User: What chemical problem does a binder face on the Asp23/Gls24 family envelope stress response protein from Georgenia? The starting design is an 88-residue minibinder.

Target: MAEQRGAVRVTDRVVERIARTAVLQVDGVAPEGSTTGAIGGALGRTYPRVDCTVAGDHVRVSVEIEMLWPASAARVAREVQEAVADQLGRYAGLRADTVHVLVARVAAAAQEPRRVQ

Starting binder: SNESDEKPSFEIIIVLKPPKSISKKKAEKAVKKGEKISKELKKAKWKISYDEKKREIQISVEGPFKLLDEVFDIEKKIMKFIRKTLSQ

Advisor: It has to satisfy the backbone hydrogen-bonding groups along an exposed strand edge while covering a neighbouring helix that mixes small alanines with long polar side chains. The binder pairs its first strand with that edge and lays its second helix against the target's helix. All structures and binding effects here are computed, not measured. Each design is compared with the best so far, called the reference, and residues belong to the binder unless marked as the target's.

User: Would a design with leucine in place of Phe10 and valine in place of Ile14 beat the starting binder?

Advisor: In the first strand, Phe10 grazes target Val101 and Ile14 rests against target Arg105. This design is predicted to fall far short. It has no reliably modelled pose, so its contacts are unknown. Smaller side chains may support the strand less well, but neither mutation can be singled out.

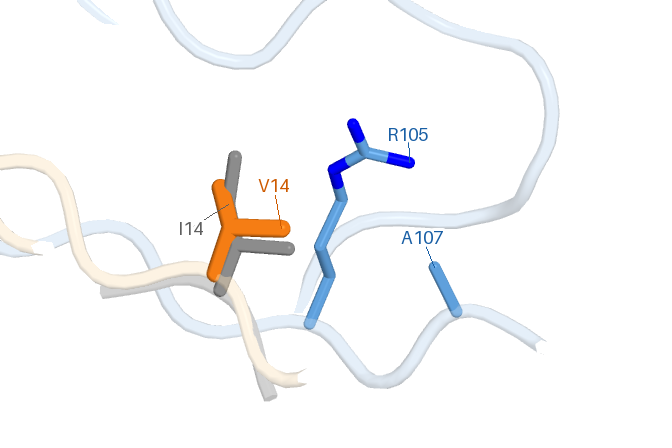
Valine (orange) in place of Ile14 (gray), overlaid on the reference pose, with target Arg105 and Ala107 in blue. In every panel, a dashed line is a polar contact in that particular model; the discussion ignores those that don't recur across predictions.

User: Does binding survive aspartate in place of Phe72?

Advisor: Phe72, in the second helix, lies against target Ser72 and Ala74. Predicted binding survives and improves greatly, making this the reference. Asp72 keeps only the contact with target Ala74, and Lys17 eases off target Val106. A small acid plausibly suits this arginine-rich neighbourhood better than a ring, though the contacts alone don't explain the gain.

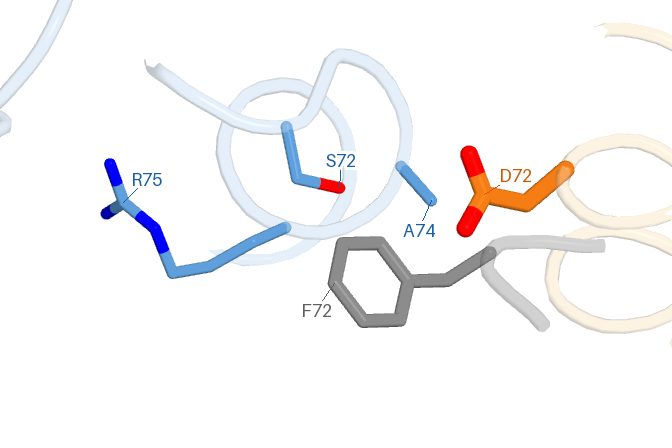
Aspartate in place of Phe72, with target Ser72, Ala74 and Arg75.

User: Does phenylalanine in place of Ile14 improve complementarity?

Advisor: Ile14 leans on target Arg105, and replacing it worsens predicted binding. The ring keeps that contact and reaches target Ala73, but the salt bridge from Glu75 to target Arg105 disappears. The extra bulk may disturb the arginine's position.

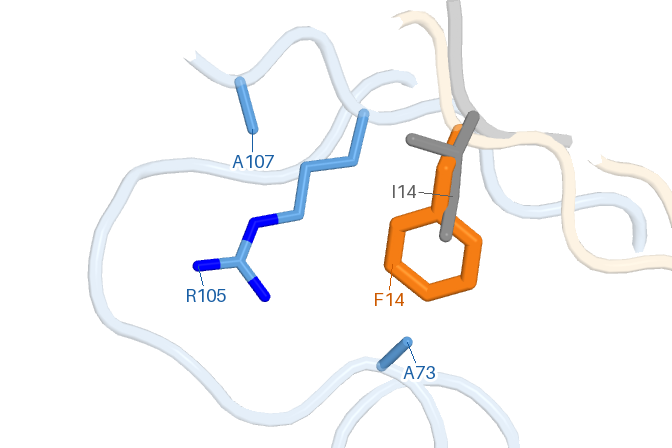
Phenylalanine in place of Ile14, with target Ala73, Arg105 and Ala107.

User: With phenylalanine in place of Glu11 and methionine in place of Lys17, does the binder hold on more or less avidly?

Advisor: Glu11 pairs its backbone with target Val101 and Val103 and touches target Leu102, while Lys17, in a loop, skims target Ala107 and Ala109. Far less avidly, the prediction suggests. Phe11 keeps the same contacts and Met17 only brushes the target, so the contacts don't explain the loss or show which mutation causes it.

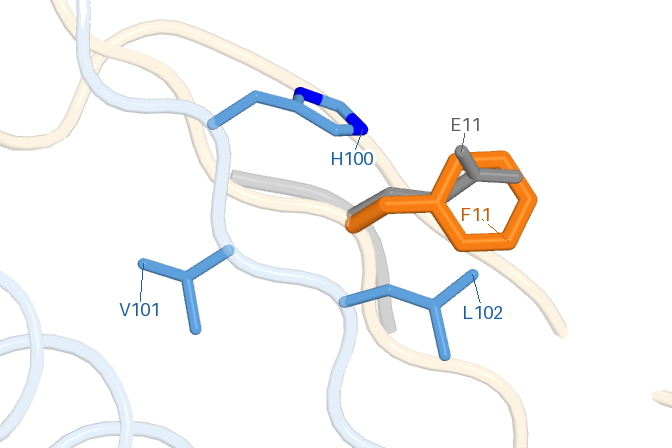
Phenylalanine in place of Glu11, with target His100, Val101 and Leu102.

User: If a design with glutamate in place of Phe10 were built, would it outdo the reference?

Advisor: Phe10 makes only glancing contact with target His100 and Val101, yet the design is expected to fall far short. No dependable pose emerges. Since the design containing Leu10 also lacks one, the ring may help hold the binder's own fold together.

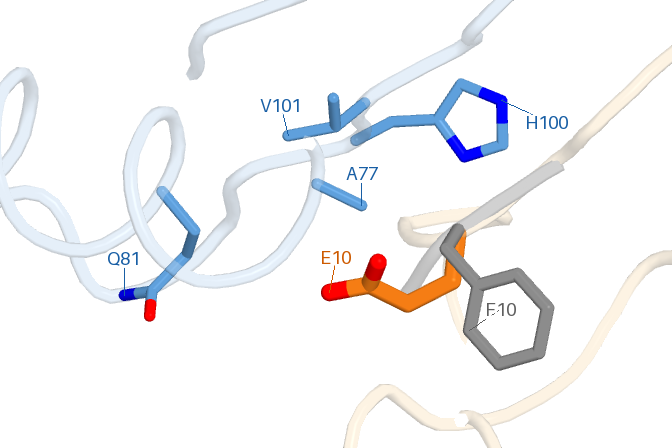
Glutamate in place of Phe10, overlaid on the reference pose, with target Ala77, Gln81, His100 and Val101.

User: Does binding stay intact with glutamine in place of Asp5?

Advisor: Asp5, in the opening loop, hardly reaches target Thr98. Predicted binding stays about the same, and the reference stands. Gln5 is just as peripheral, suggesting that the charge matters little here.

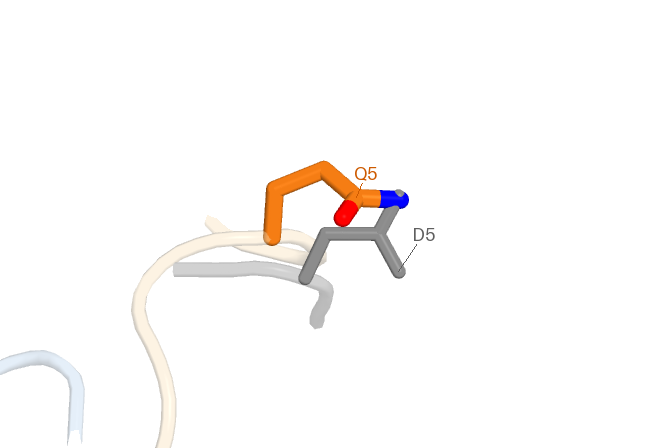
Glutamine in place of Asp5, with no target residue near enough to draw.

User: Does leucine in place of Phe65 make a better fit?

Advisor: Phe65, in the second helix, nestles among target Ala77, Arg78, Gln81 and Val101. No, modelled binding worsens. Leu65 retains only target Gln81, while Leu68 loses target Arg78 and Asp72 loses target Ala74. Leucine seems too small to span the patch.

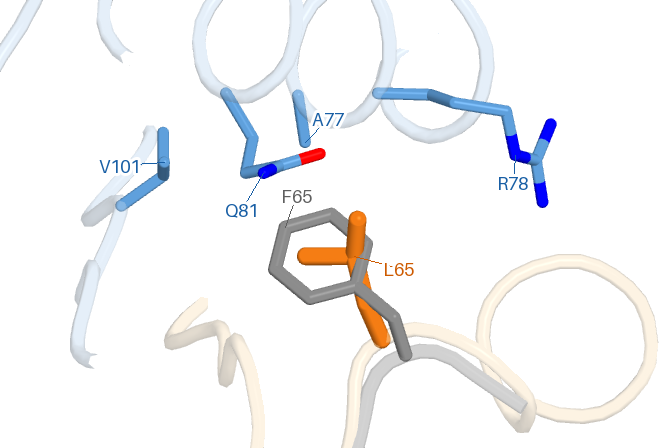
Leucine in place of Phe65, with target Ala77, Arg78, Gln81 and Val101.

User: Is binding tighter or looser with tryptophan in place of Phe65?

Advisor: Compared with phenylalanine on that same patch, it is predicted to be looser. Trp65 touches target Ala77, Gln81 and Val101 and hydrogen-bonds to the backbone of target Val99. However, it loses target Arg78, and Pro8 leaves target Gln81. Shape probably matters more here than hydrophobic area.

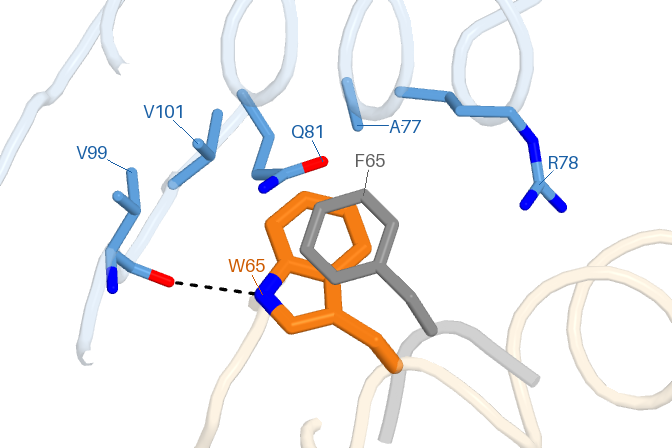
Tryptophan in place of Phe65, with target Ala77, Arg78, Gln81, Val99 and Val101.

User: Would isoleucine in place of Val15 beat the reference?

Advisor: Val15 pairs its backbone with target Arg105 and Ala107 and touches target Ala42. Probably not; the two are computed to be about even, so valine stays. Ile15 loses target Ala42 but preserves the pairing, perhaps because both beta-branched residues suit a strand.

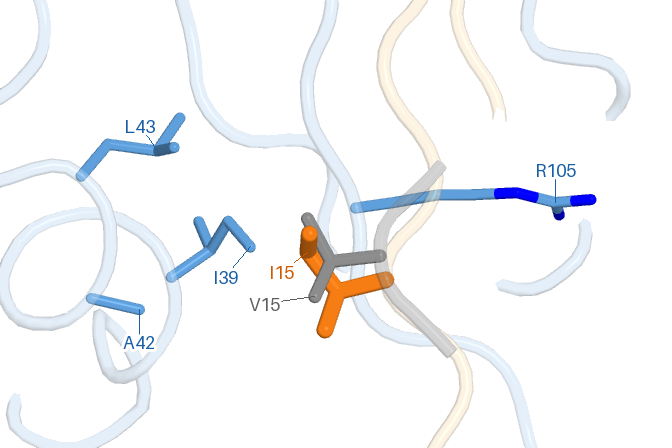
Isoleucine in place of Val15, with target Ile39, Ala42, Leu43 and Arg105.

User: Does binding withstand glutamate in place of Asp5?

Advisor: Asp5 has just its faint contact with target Thr98. Yes, predicted binding is essentially unchanged, and the reference stays. Glu5 makes no lasting contact, again suggesting a position outside the working interface.

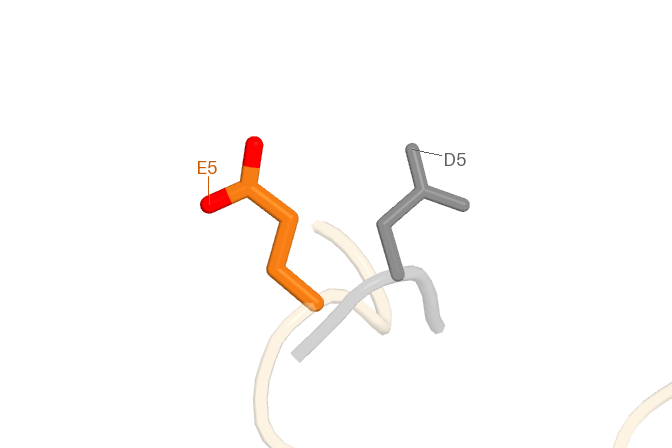
Glutamate in place of Asp5, with no target residue close enough to show.

User: Do proline in place of Lys17 and serine in place of Lys76 improve complementarity?

Advisor: Lys17 skims target Ala107 and Ala109, while Lys76, in the second helix, has no steady partner on the target. Yes, predicted binding improves, and both mutations enter the reference. Pro17 only brushes target Val106, Ala107 and Ala109, and Ser76 makes no stable contact, but Leu16 now settles against target Ala107. Proline might stiffen the end of the strand, although this pair doesn't separate the two effects.

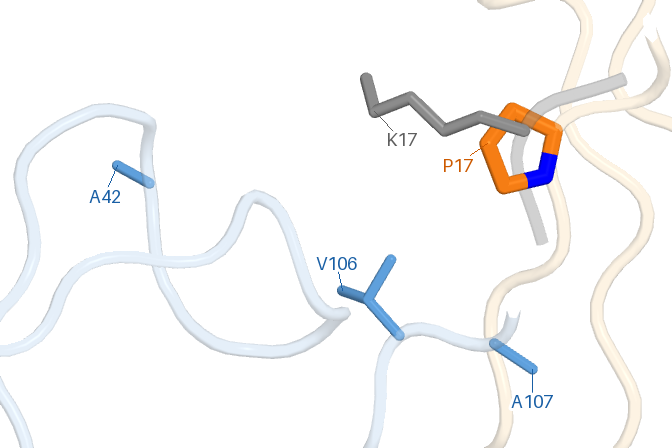
Proline in place of Lys17, with target Ala42, Val106 and Ala107.

User: With isoleucine in place of Val15 and leucine in place of Arg83, is binding more or less avid?

Advisor: Val15 pairs with target Arg105 and Ala107. Arg83, in the second helix, hydrogen-bonds to the backbone of target Ala108, touches target Ala109 and forms a salt bridge with target Glu112, though it sits near the like charge of target Arg105. Binding is predicted to be less avid. Ile15 keeps its pairing and adds target Ile39 and Val106, while Leu83 retains only target Ala109. Since Ile15 alone looks neutral in an earlier design, losing arginine's polar contacts is the likelier cause.

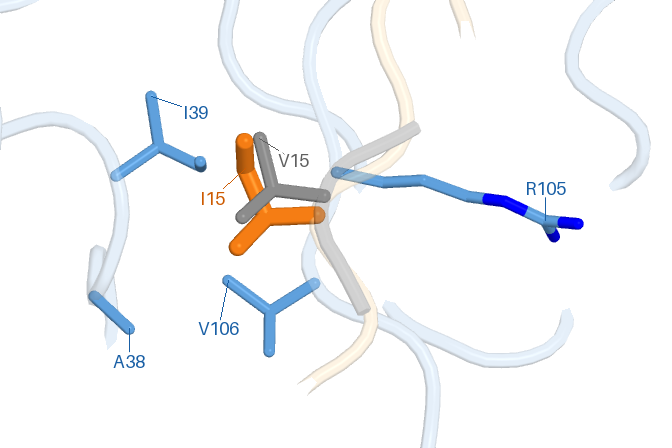
Isoleucine in place of Val15, with target Ala38, Ile39, Arg105 and Val106.

User: Would a design with isoleucine in place of Leu16 and methionine in place of Leu68 be predicted to beat the reference?

Advisor: Leu16 ends the first strand against target Ala107 and Ala109, and Leu68 meets target Ala74 and Arg78 from the second helix. No; the design is expected to fall short. Ile16 loses target Ala107, Met68 keeps leucine's partners, and Arg83 gains target Ala110. Poorer packing at position 16 could be responsible, but either mutation may contribute.

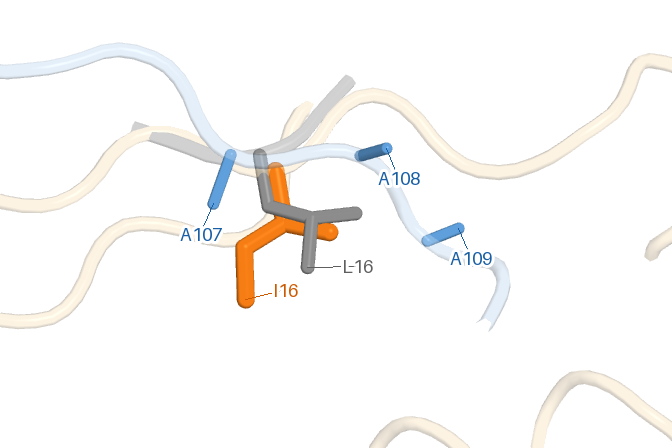
Isoleucine in place of Leu16, with target Ala107, Ala108 and Ala109.

User: Does binding survive intact with lysine in place of Pro17?

Advisor: Pro17 lightly touches target Val106, Ala107 and Ala109. No, computed binding weakens. Lys17 still grazes the two alanines. Because Ser76 remains, this comparison isolates a benefit from proline, which plausibly comes from restricting the backbone, given how little either residue touches.

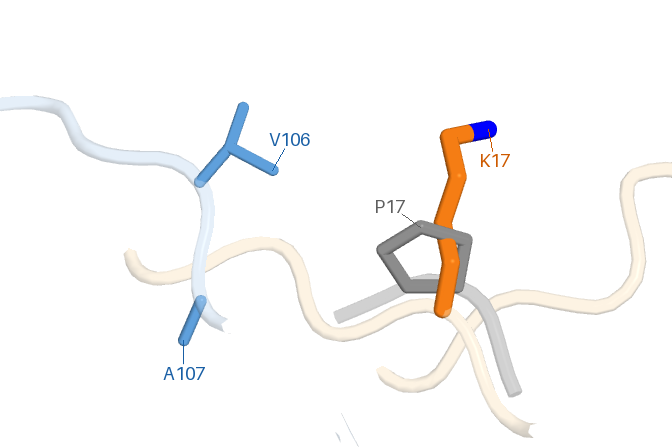
Lysine in place of Pro17, with target Val106 and Ala107.

User: Does histidine in place of Phe65 match the target better?

Advisor: Phe65 covers target Ala77, Arg78, Gln81 and Val101. No, predicted binding worsens. His65 touches and hydrogen-bonds to target Gln81 but gives up the rest. Leu68 gains target Ala77, yet Pro8 loses target Gln81 and Ser9 loses its hydrogen bonds to target Val99 and His100. Taken with leucine and tryptophan, this suggests the patch prefers a nonpolar ring of phenylalanine's size.

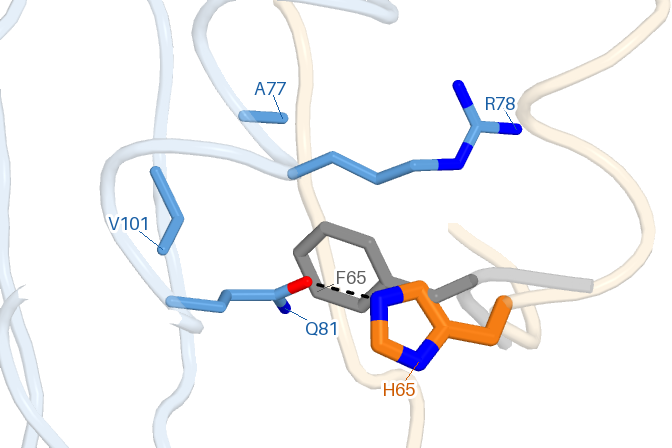
Histidine in place of Phe65, with target Ala77, Arg78, Gln81 and Val101.

User: With histidine in place of Leu68, does the binder grip more or less firmly?

Advisor: Leu68 sits against target Ala74 and Arg78. Far less firmly, according to the prediction, which offers no trustworthy pose. A polar ring may fit poorly between the helices, where it would have to shed water.

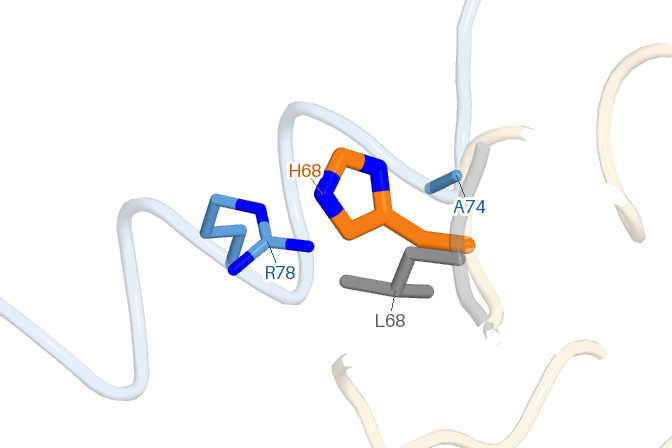
Histidine in place of Leu68, overlaid on the reference pose, with target Ala74 and Arg78.

User: Assuming it were built, would a design with lysine in place of Ser9 surpass the reference?

Advisor: Ser9 pairs its backbone with target Val99 and Val101 and hydrogen-bonds to target His100. Probably not; weaker binding is expected. Lys9 preserves the pairing but merely lies against the histidine, so the missing hydrogen bond is a likely cost.

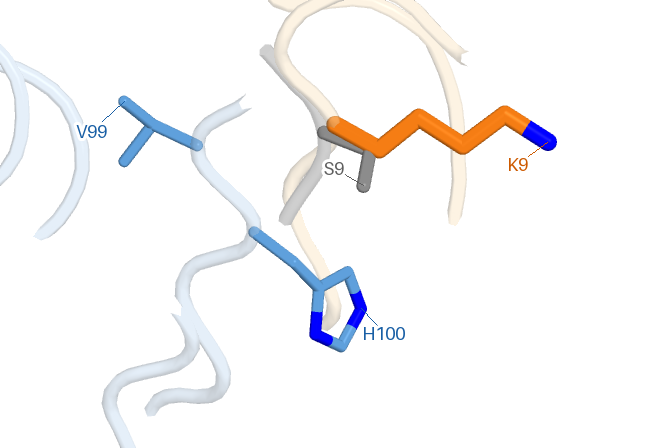
Lysine in place of Ser9, with target Val99 and His100.

User: Does binding hold up with histidine in place of Pro8?

Advisor: Pro8, just before the first strand, rests on target Gln81. Yes, and predicted binding improves, so this becomes the reference. His8 contacts target Gln81, Asp97, Thr98 and Val99, hydrogen-bonding to the glutamine and to the valine's backbone. Elsewhere, Leu16 gains target Ala108, Glu56 gains target Ala42 and Leu68 gains target Ala77. A ring that can both pack and hydrogen-bond seems to suit this polar rim.

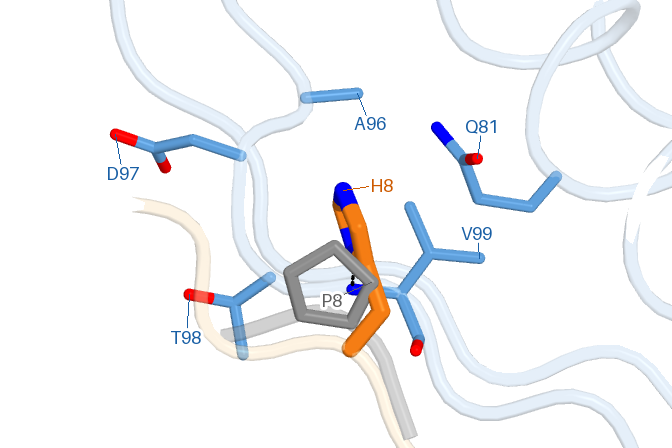
Histidine in place of Pro8, with target Gln81, Ala96, Asp97, Thr98 and Val99.

User: Do lysine in place of Glu11 and lysine in place of Ser76 improve the fit?

Advisor: Glu11 pairs with target Val101 and Val103 and touches target Leu102, while Ser76 just reaches target Arg115. No, modelled binding worsens. Lys11 keeps glutamate's contacts and Lys76 has no steady ones. Leu16 loses target Ala108, Glu56 loses target Ala42, and Arg83 is no longer close to target Arg105. Added positive charge may be unwelcome beside an arginine-rich surface, but neither mutation is isolated.

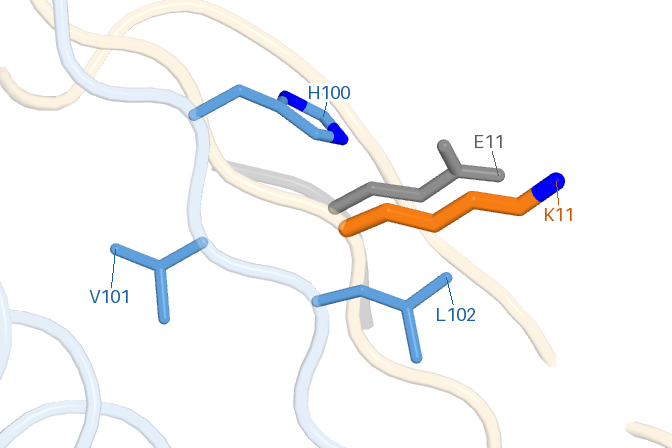
Lysine in place of Glu11, with target His100, Val101 and Leu102.

User: Which design is best overall?

Advisor: It carries histidine in place of Pro8, proline in place of Lys17, aspartate in place of Phe72 and serine in place of Lys76. Its interface is confidently modelled, and it is predicted to bind far better than the start.

Final binder: SNESDEKHSFEIIIVLPPPKSISKKKAEKAVKKGEKISKELKKAKWKISYDEKKREIQISVEGPFKLLDEVDDIESKIMKFIRKTLSQ

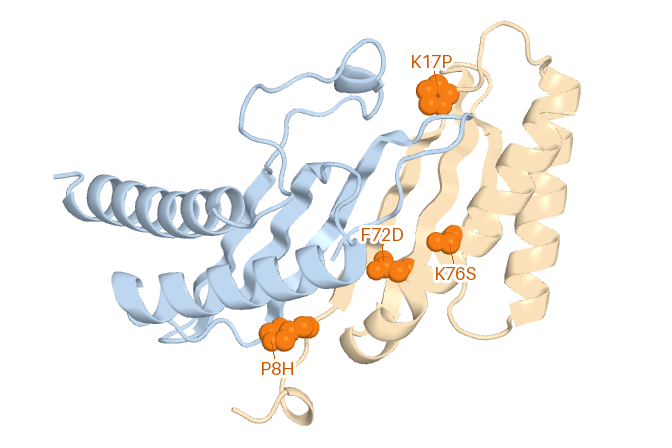
The whole final complex, with the target pale blue, the binder pale orange and the side chains that differ from the start as orange spheres.

User: What does this target want from a binder?

Advisor: The predictions favor a strand whose backbone, at Ser9, Glu11, Ile13 and Val15, pairs along the target from Val99 to Ala107. At one end they favor hydrogen-bonding side chains, His8 and Ser9, and at the other Leu16 followed by a rigid Pro17. Between them, Phe10 and Ile14 are best kept.

On the helix, they favor nonpolar Phe65 and Leu68 against the patch around target Ala77, bordered by complementary charges. In the final model, Asp69 pairs with target Arg78, Asp72 with target Arg115, Glu75 with target Arg105 and Arg115, and Arg83 with target Glu112.

Position 5 tolerates glutamine or glutamate, and position 15 isoleucine. The predictions argue against phenylalanine at 14 or 72, an acid at 10, lysine at 9, histidine at 68, and a smaller, larger or more polar replacement for Phe65. Less certainly, they discourage stripping the charge from Arg83 or adding lysines at 11 and 76 together.